The binder covers a patch of the Eumetazoa protein yippee-like where strands, loops and a short helical stretch meet, mixing nonpolar and charged side chains.

Target: MGVVFLEHPNGPRYYCCKTCHSTPLTNRSEIMSTRFQGATGRAYLFRSCINVRLLKAETRMMITGRHKVRDVVCKLCSVKLGWWYEFATEEDQRYKEGHFILERDLIEEQTGLVESSDTSVDQNDQYM

Starting 83-residue minibinder: MSKLERFFRKLVRRLKRFISIMRKGDHGKNQDFDPLYDIENLERRFYRQLKEGKIDKKTERRIKRMLREAKRLRREIERRRRQ

A model of the two together, with the target as the first chain:
Amino acid sequence: MGVVFLEHPNGPRYYCCKTCHSTPLTNRSEIMSTRFQGATGRAYLFRSCINVRLLKAETRMMITGRHKVRDVVCKLCSVKLGWWYEFATEEDQRYKEGHFILERDLIEEQTGLVESSDTSVDQNDQYM
Amino acid sequence: MSKLERFFRKLVRRLKRFISIMRKGDHGKNQDFDPLYDIENLERRFYRQLKEGKIDKKTERRIKRMLREAKRLRREIERRRRQ
């Protein structure tokens, strides 16, 4: 496959693959949690992702029990970004099923005053 | 022991394990834990079942104790993350 077909996010703030800098992965509004921990440090749980490829399913033993997961890679450059929860053994962990972990150090937020500064007169709220 | 009580015991154990890992600087790749979300989820389930009359007084007291401990441990985790 020589040409890679990429989707574009709808939101004013989104995350891209840090390695290739151009592949958008998910909107900031898809964040479910910012308090997870991955191999490289902090990880975020997102409701959905675009422009990724899921690898084979594998069983992974975690602090919260046994899970069936698939590693998530960038569709364009194939770098590993995190994992996708296919199944969680423990009932209290099933809220994660169908959702994506992306590692903070492997993604790059596209944000800033330029991206959203011209759309509203009430742009002073940045703290709290 | 009830299923809900088992979930609270697991929650407290996971919080303690997470703090132990943070103290040692070992951020192993299999730490998929959000303390705030899990506590709020179980607290909501607890009070729903309590309102429905499904929890006896001894179990209620044990769960409330564990919920207080879980909230204390969560605050400790948050404090360490700011450092």

All structures and binding outcomes here come from computation, with nothing measured at the bench. Each variant is compared with the baseline, the best design so far. Residues belong to the binder unless marked as the target's.

Q: The starting design has no reliable docked position, so Phe7 in helix 1 has no known partners. Does Phe7Asp make a better or worse predicted binder?

A: Neither; it stays comparable and is dropped. Asp7 makes no lasting contact.

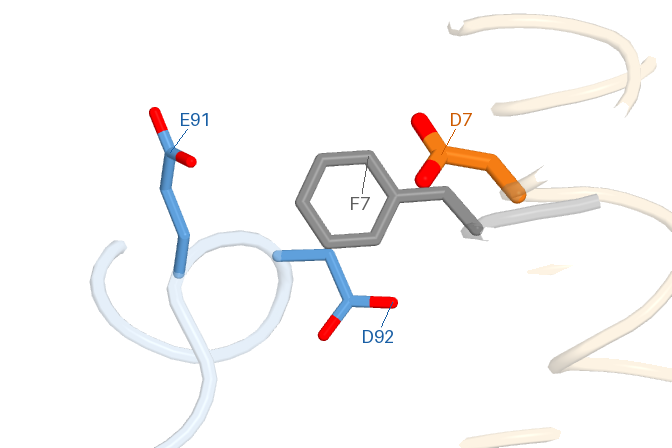
Phe7Asp with target Glu91 and Asp92 (old side chain gray, new orange, target blue). Here and below, any dashes link polar atoms that lie close in one sampled model; some don't hold up in repeat predictions, and the text doesn't count them.

Q: Loop residue Phe33 likewise has no known partners. What does Phe33Leu do to predicted affinity?

A: Raises it, giving a new baseline. Leu33 rests against target Arg35, Phe36 and Thr64, where a smaller nonpolar side chain may fit better than a ring.

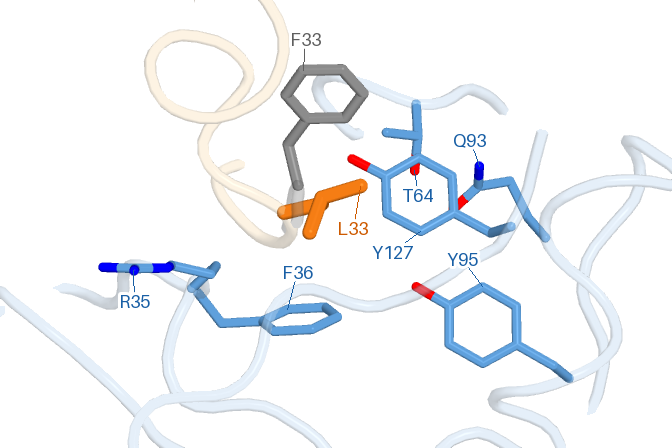
Phe33Leu with target Arg35, Phe36 and Thr64.

Q: Leu33 occupies that site, loop residue His27 lacks steady contacts, and Tyr37 in helix 2 touches target Arg35 and hydrogen-bonds to target Arg42. Do His27Pro, Leu33Pro and Tyr37Gln hurt or help modelled binding?

A: They hurt badly, and the variant cannot be placed reliably. The prolines may distort the loop, though losing tyrosine could also matter.

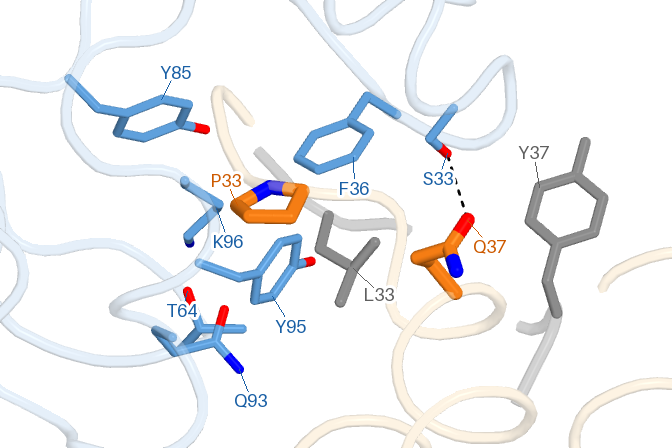
Leu33Pro and Tyr37Gln with target Phe36 and Thr64.

Q: Asp38 and Lys51 in helix 2 and Ile77 in helix 3 lack steady contacts. Does predicted binding get worse or better with Asp38Phe, Lys51Arg and Ile77Phe?

A: Better, and all three are kept. Of these, only Phe38 makes contact, against target Ile63 and Thr64. Covering nonpolar surface plausibly helps, but its contribution is not isolated.

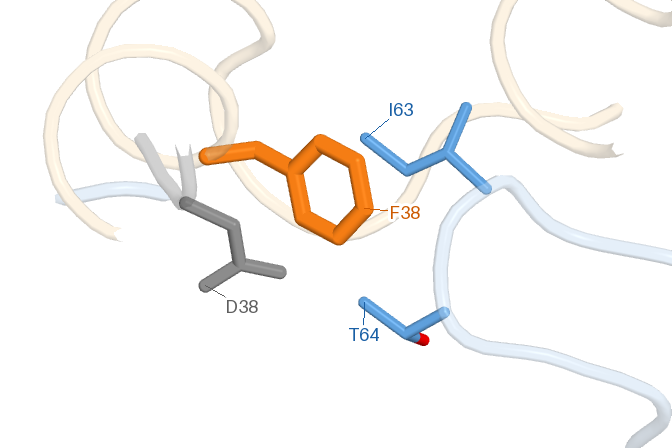
Asp38Phe with target Ile63 and Thr64.

Q: In the loop, Lys29 grazes target Arg60, while Asn30 touches target Met61 and pairs backbones with target Ile63. Leu33 and Phe38 together cover target Phe36, Ile63 and Thr64. How do Lys29Glu, Asn30Thr, Leu33Gln and Phe38Lys alter the computed interaction?

A: It is greatly diminished. The binder shifts, Glu29 and Thr30 only skim the target, and Lys38 loses contact. Gln33 still meets target Phe36 and hydrogen-bonds to target Tyr95, apparently poor compensation for the lost nonpolar packing.

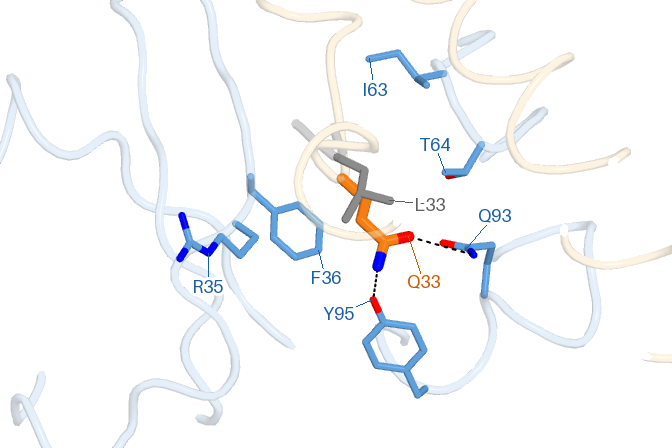
Leu33Gln with target Phe36, Thr64 and Tyr95.

Q: Asn30 holds target Met61 and Ile63, while Leu36 and Arg45 in helix 2 have no steady partners. How would Asn30Leu, Leu36Ser and Arg45Trp change predicted engagement?

A: It is about unchanged, so the baseline stays. Leu30 brushes target Gln37 and Ile63, and Trp45 grazes target Asp92. A new hydrogen bond from Asp32 to target Thr64 may offset the lost backbone pairing.

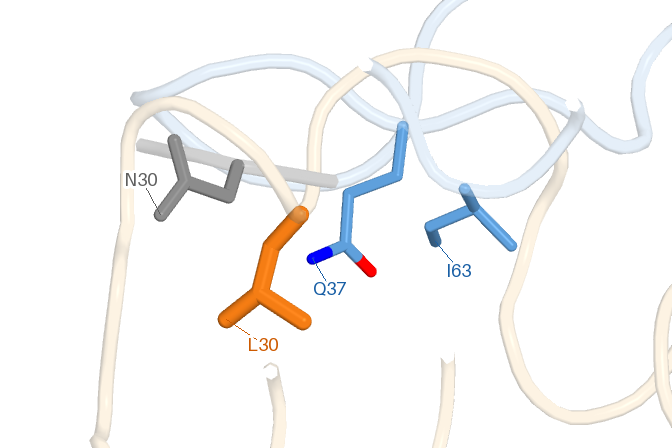
Asn30Leu with target Gln37 and Ile63.

Q: Arg74 in helix 3 makes no lasting contact. Does Arg74Ala give a better or worse predicted binder?

A: A better one, which becomes the baseline. Ala74 makes no contact either, so the effect seems indirect. Lys10 takes over from Arg13 in a salt bridge to target Glu90, but the contacts offer no clear explanation.

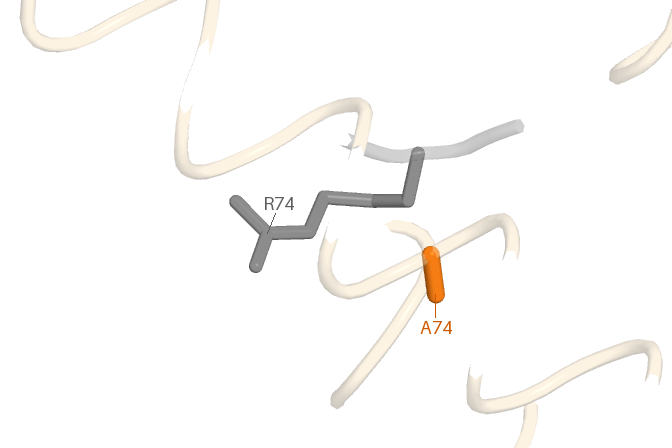
Arg74Ala, with no target residue near enough to draw.

Q: In helix 1, Arg17 touches target Met61 and Phe18 meets target Ile63, as does Pro35 of helix 2. Loop residue Asp34 pairs backbones with target Arg35. What do Arg17Tyr, Phe18Glu, Asp34Ile and Pro35Leu do to expected affinity?

A: Lower it sharply, leaving no dependable docked position. A charge beside nonpolar target Ile63 is one possible cause among the four replacements.

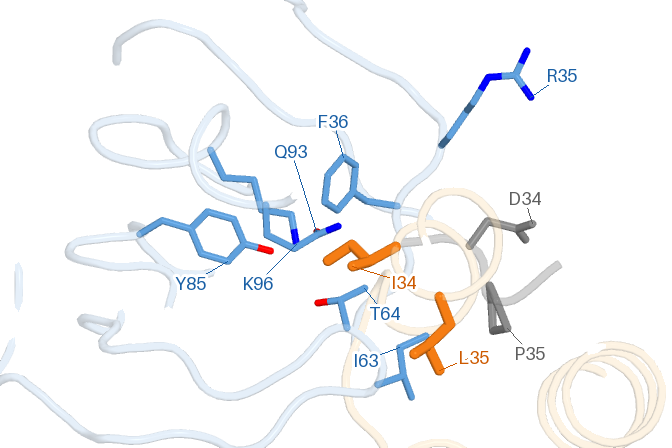
Asp34Ile and Pro35Leu with target Arg35 and Ile63.

Q: Ile21 in helix 1 touches target Ile63, and Lys29 bridges to target Glu58 beside target Arg60. Leu33 meets target Phe36 and Thr64, and Phe77 now reaches target Gln37. Do Ile21Phe, Lys29Phe, Leu33Phe and Phe77Leu hurt or help predicted binding?

A: They hurt greatly, and no convincing complex emerges. Reversing the earlier gain at position 33 probably contributes, and the other new rings may crowd the interface.

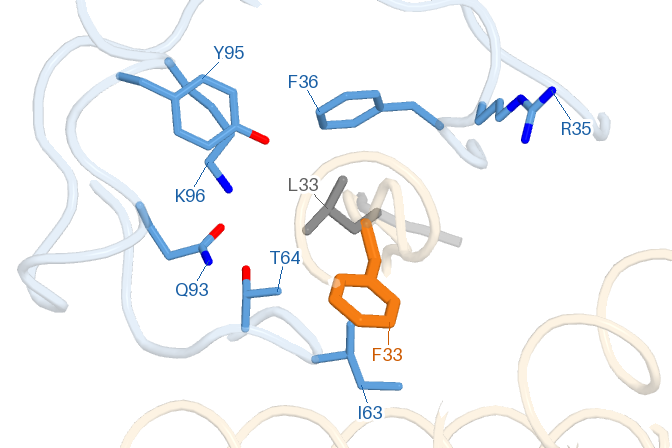
Leu33Phe with target Phe36 and Thr64.

Q: Arg81 in helix 3 skims target Gln37 and Arg42. Does modelled binding get worse or better with Arg81His?

A: Much worse. His81 has no steady partner, and distant Lys10 and Arg14 lose contacts with target Glu90. Such slight local contacts do not explain so large a drop.

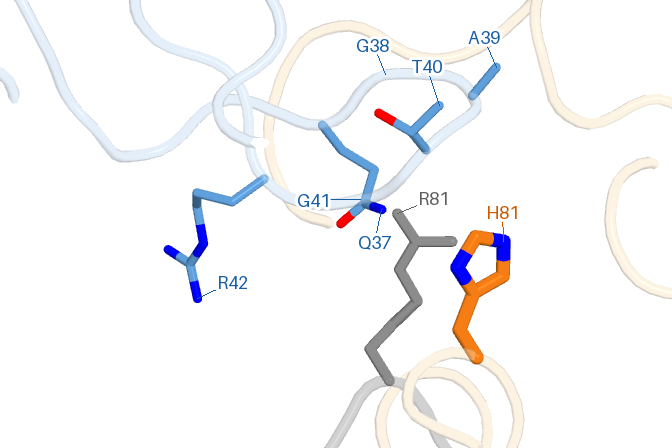
Arg81His with target Gln37 and Arg42.

Q: Asn30 hydrogen-bonds to the target backbone at Met61 and Ile63, Tyr37 meets target Arg35, and Phe77 and Arg81 lie by target Gln37. How do Asn30Ser, Tyr37Ala, Phe77Trp and Arg81Glu alter the predicted interaction?

A: It is diminished. Ala37 and Trp77 keep the old partners and Glu81 grazes target Gln37, but Ser30 loses both hydrogen bonds, which may contribute.

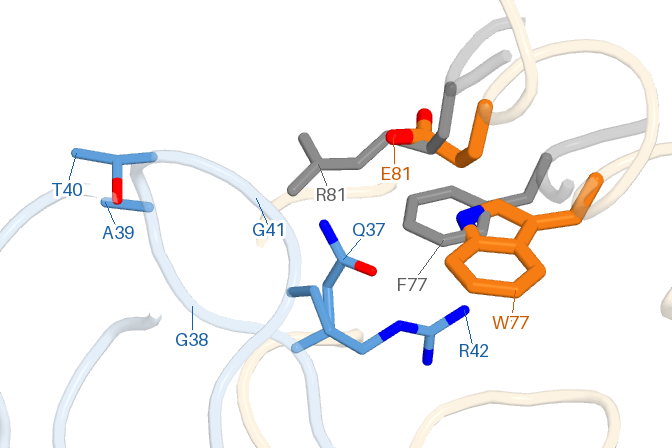
Arg81Glu and Phe77Trp with target Gln37 and Arg42.

Q: In helix 1, Lys10 bridges to target Glu90, Arg14 bridges to target Glu90 and Asp92, and Arg17 touches target Met61. Phe77 meets target Gln37. How would Lys10Ser, Arg14Val, Arg17Val and Phe77Met change computed engagement?

A: They weaken it greatly. Val17 keeps its partner, Met77 loses contact, and Ser10 and Val14 merely brush target Glu90. Losing positive charge opposite this acidic patch is a likely cause, even though Arg13 gains a bridge there.

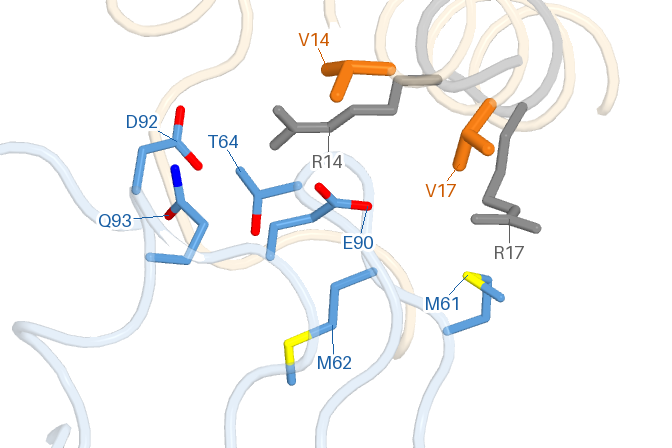
Arg14Val and Arg17Val with target Met61, Glu90 and Asp92.

Q: Arg81 still skims target Gln37 and Arg42. Does Arg81Tyr make a better or worse predicted binder?

A: Neither, and the baseline stands. Tyr81 grazes target Gln37. Positive charge therefore seems dispensable here, leaving the histidine result unexplained.

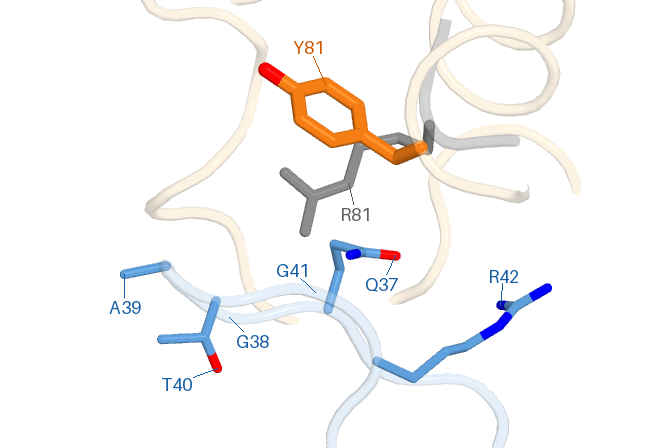
Arg81Tyr with target Gln37 and Arg42.

Q: Ile21 touches target Ile63, Asn30 bonds to the target backbone, Tyr37 meets target Arg35, and loop residue Asp26 has no steady partner. What do Ile21Val, Asp26Phe, Asn30Leu and Tyr37Asp do to predicted affinity?

A: Raise it, and all four join the baseline. Val21 makes only glancing contact and Phe26 nothing steady. Leu30 rests on target Ile63, Asp37 bridges to target Arg35, and Gln31 now pairs backbones with target Ile63 and hydrogen-bonds to target Arg60. Charge matching and a resettled loop may both contribute.

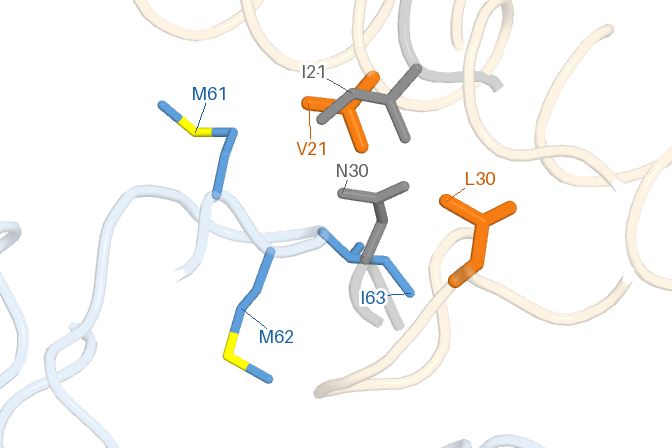
Asn30Leu and Ile21Val with target Met61, Met62 and Ile63.

Q: Arg45 now forms a salt bridge with target Asp92. Does Arg45Glu hurt or help modelled binding?

A: It hurts severely. Glu45 has no steady contact, and Gln31 loses its backbone pairing. Repulsion from target Asp92 is plausible, since uncharged tryptophan is tolerated in an earlier combination.

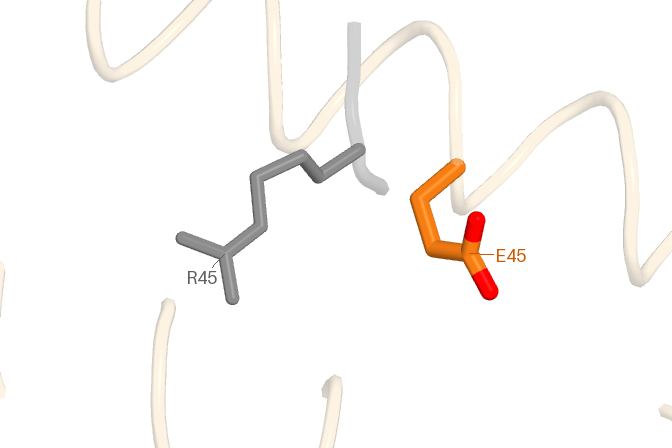
Arg45Glu, with no target residue near enough to draw.

Q: Leu33 nestles against target Arg35, Phe36 and Thr64. Does predicted binding get worse or better with Leu33Glu?

A: Far worse. Glu33 gains a hydrogen bond to target Tyr95 and a salt bridge to target Lys96, but leaves target Arg35, and Gln31 loses its backbone pairing. Burying a charge probably costs more than these new bonds repay.

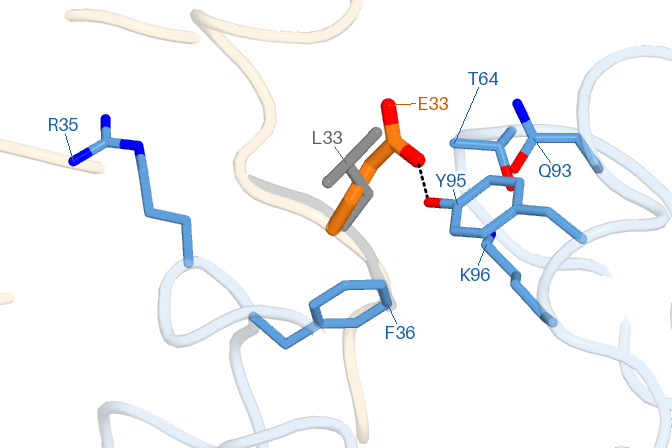
Leu33Glu with target Phe36, Tyr95 and Lys96.

Q: Arg14 bridges to target Glu90 and Asp92, loop residue Gln31 holds target Arg60, Ile63 and Trp83, and Glu78 in helix 3 brushes target Arg42. How do Arg14Lys, Gln31Lys and Glu78Met alter the computed interaction?

A: It is greatly diminished. Lys14 bridges only to target Asp92, Met78 makes just glancing contact, and Lys31 loses glutamine's hydrogen bonds while nearing positively charged target Lys80. Either lysine could be responsible.

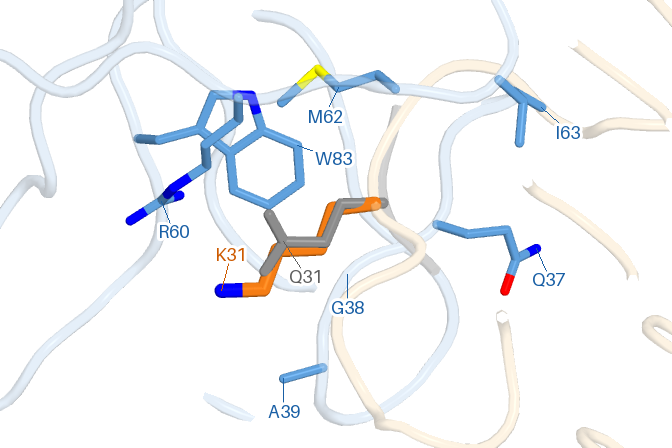
Gln31Lys with target Arg60, Ile63 and Trp83.

The best design carries Ile21Val, Asp26Phe, Asn30Leu, Phe33Leu, Tyr37Asp, Asp38Phe, Lys51Arg, Arg74Ala and Ile77Phe. It is predicted to bind far better than the start, with a confidently modelled interface.

Final design: MSKLERFFRKLVRRLKRFISVMRKGFHGKLQDLDPLDFIENLERRFYRQLREGKIDKKTERRIKRMLREAKRLAREFERRRRQ

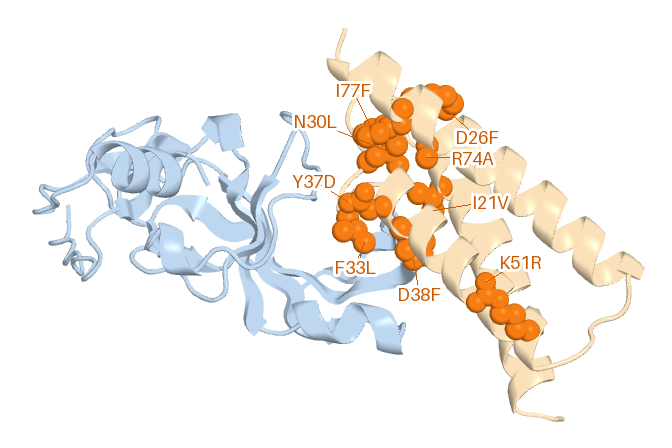
The final complex, target pale blue and binder pale orange, with changed side chains as orange spheres.

The predictions favor a binder whose loop residues 31, 32 and 34 pair backbones with target Ile63, Gln37 and Arg35. The clearest side-chain preference is leucine at 33, against target Phe36 and Thr64. Nonpolar Phe18, Leu30, Pro35 and Phe38 cover target Ile63 and Thr64, and Phe77 meets target Gln37, though these are tested only in combinations. Around this core, the predictions favor complementary charges: basic residues at 10, 13, 14, 17 and 45 facing target Glu90 and Asp92, and aspartates at 32, 34 and 37 facing the target's Lys96, Arg35 and Arg42. They disfavor phenylalanine or glutamate at 33, glutamate at 45 and histidine at 81, and, less certainly, prolines in the loop, lysine at 31 and charges at 18 or 38.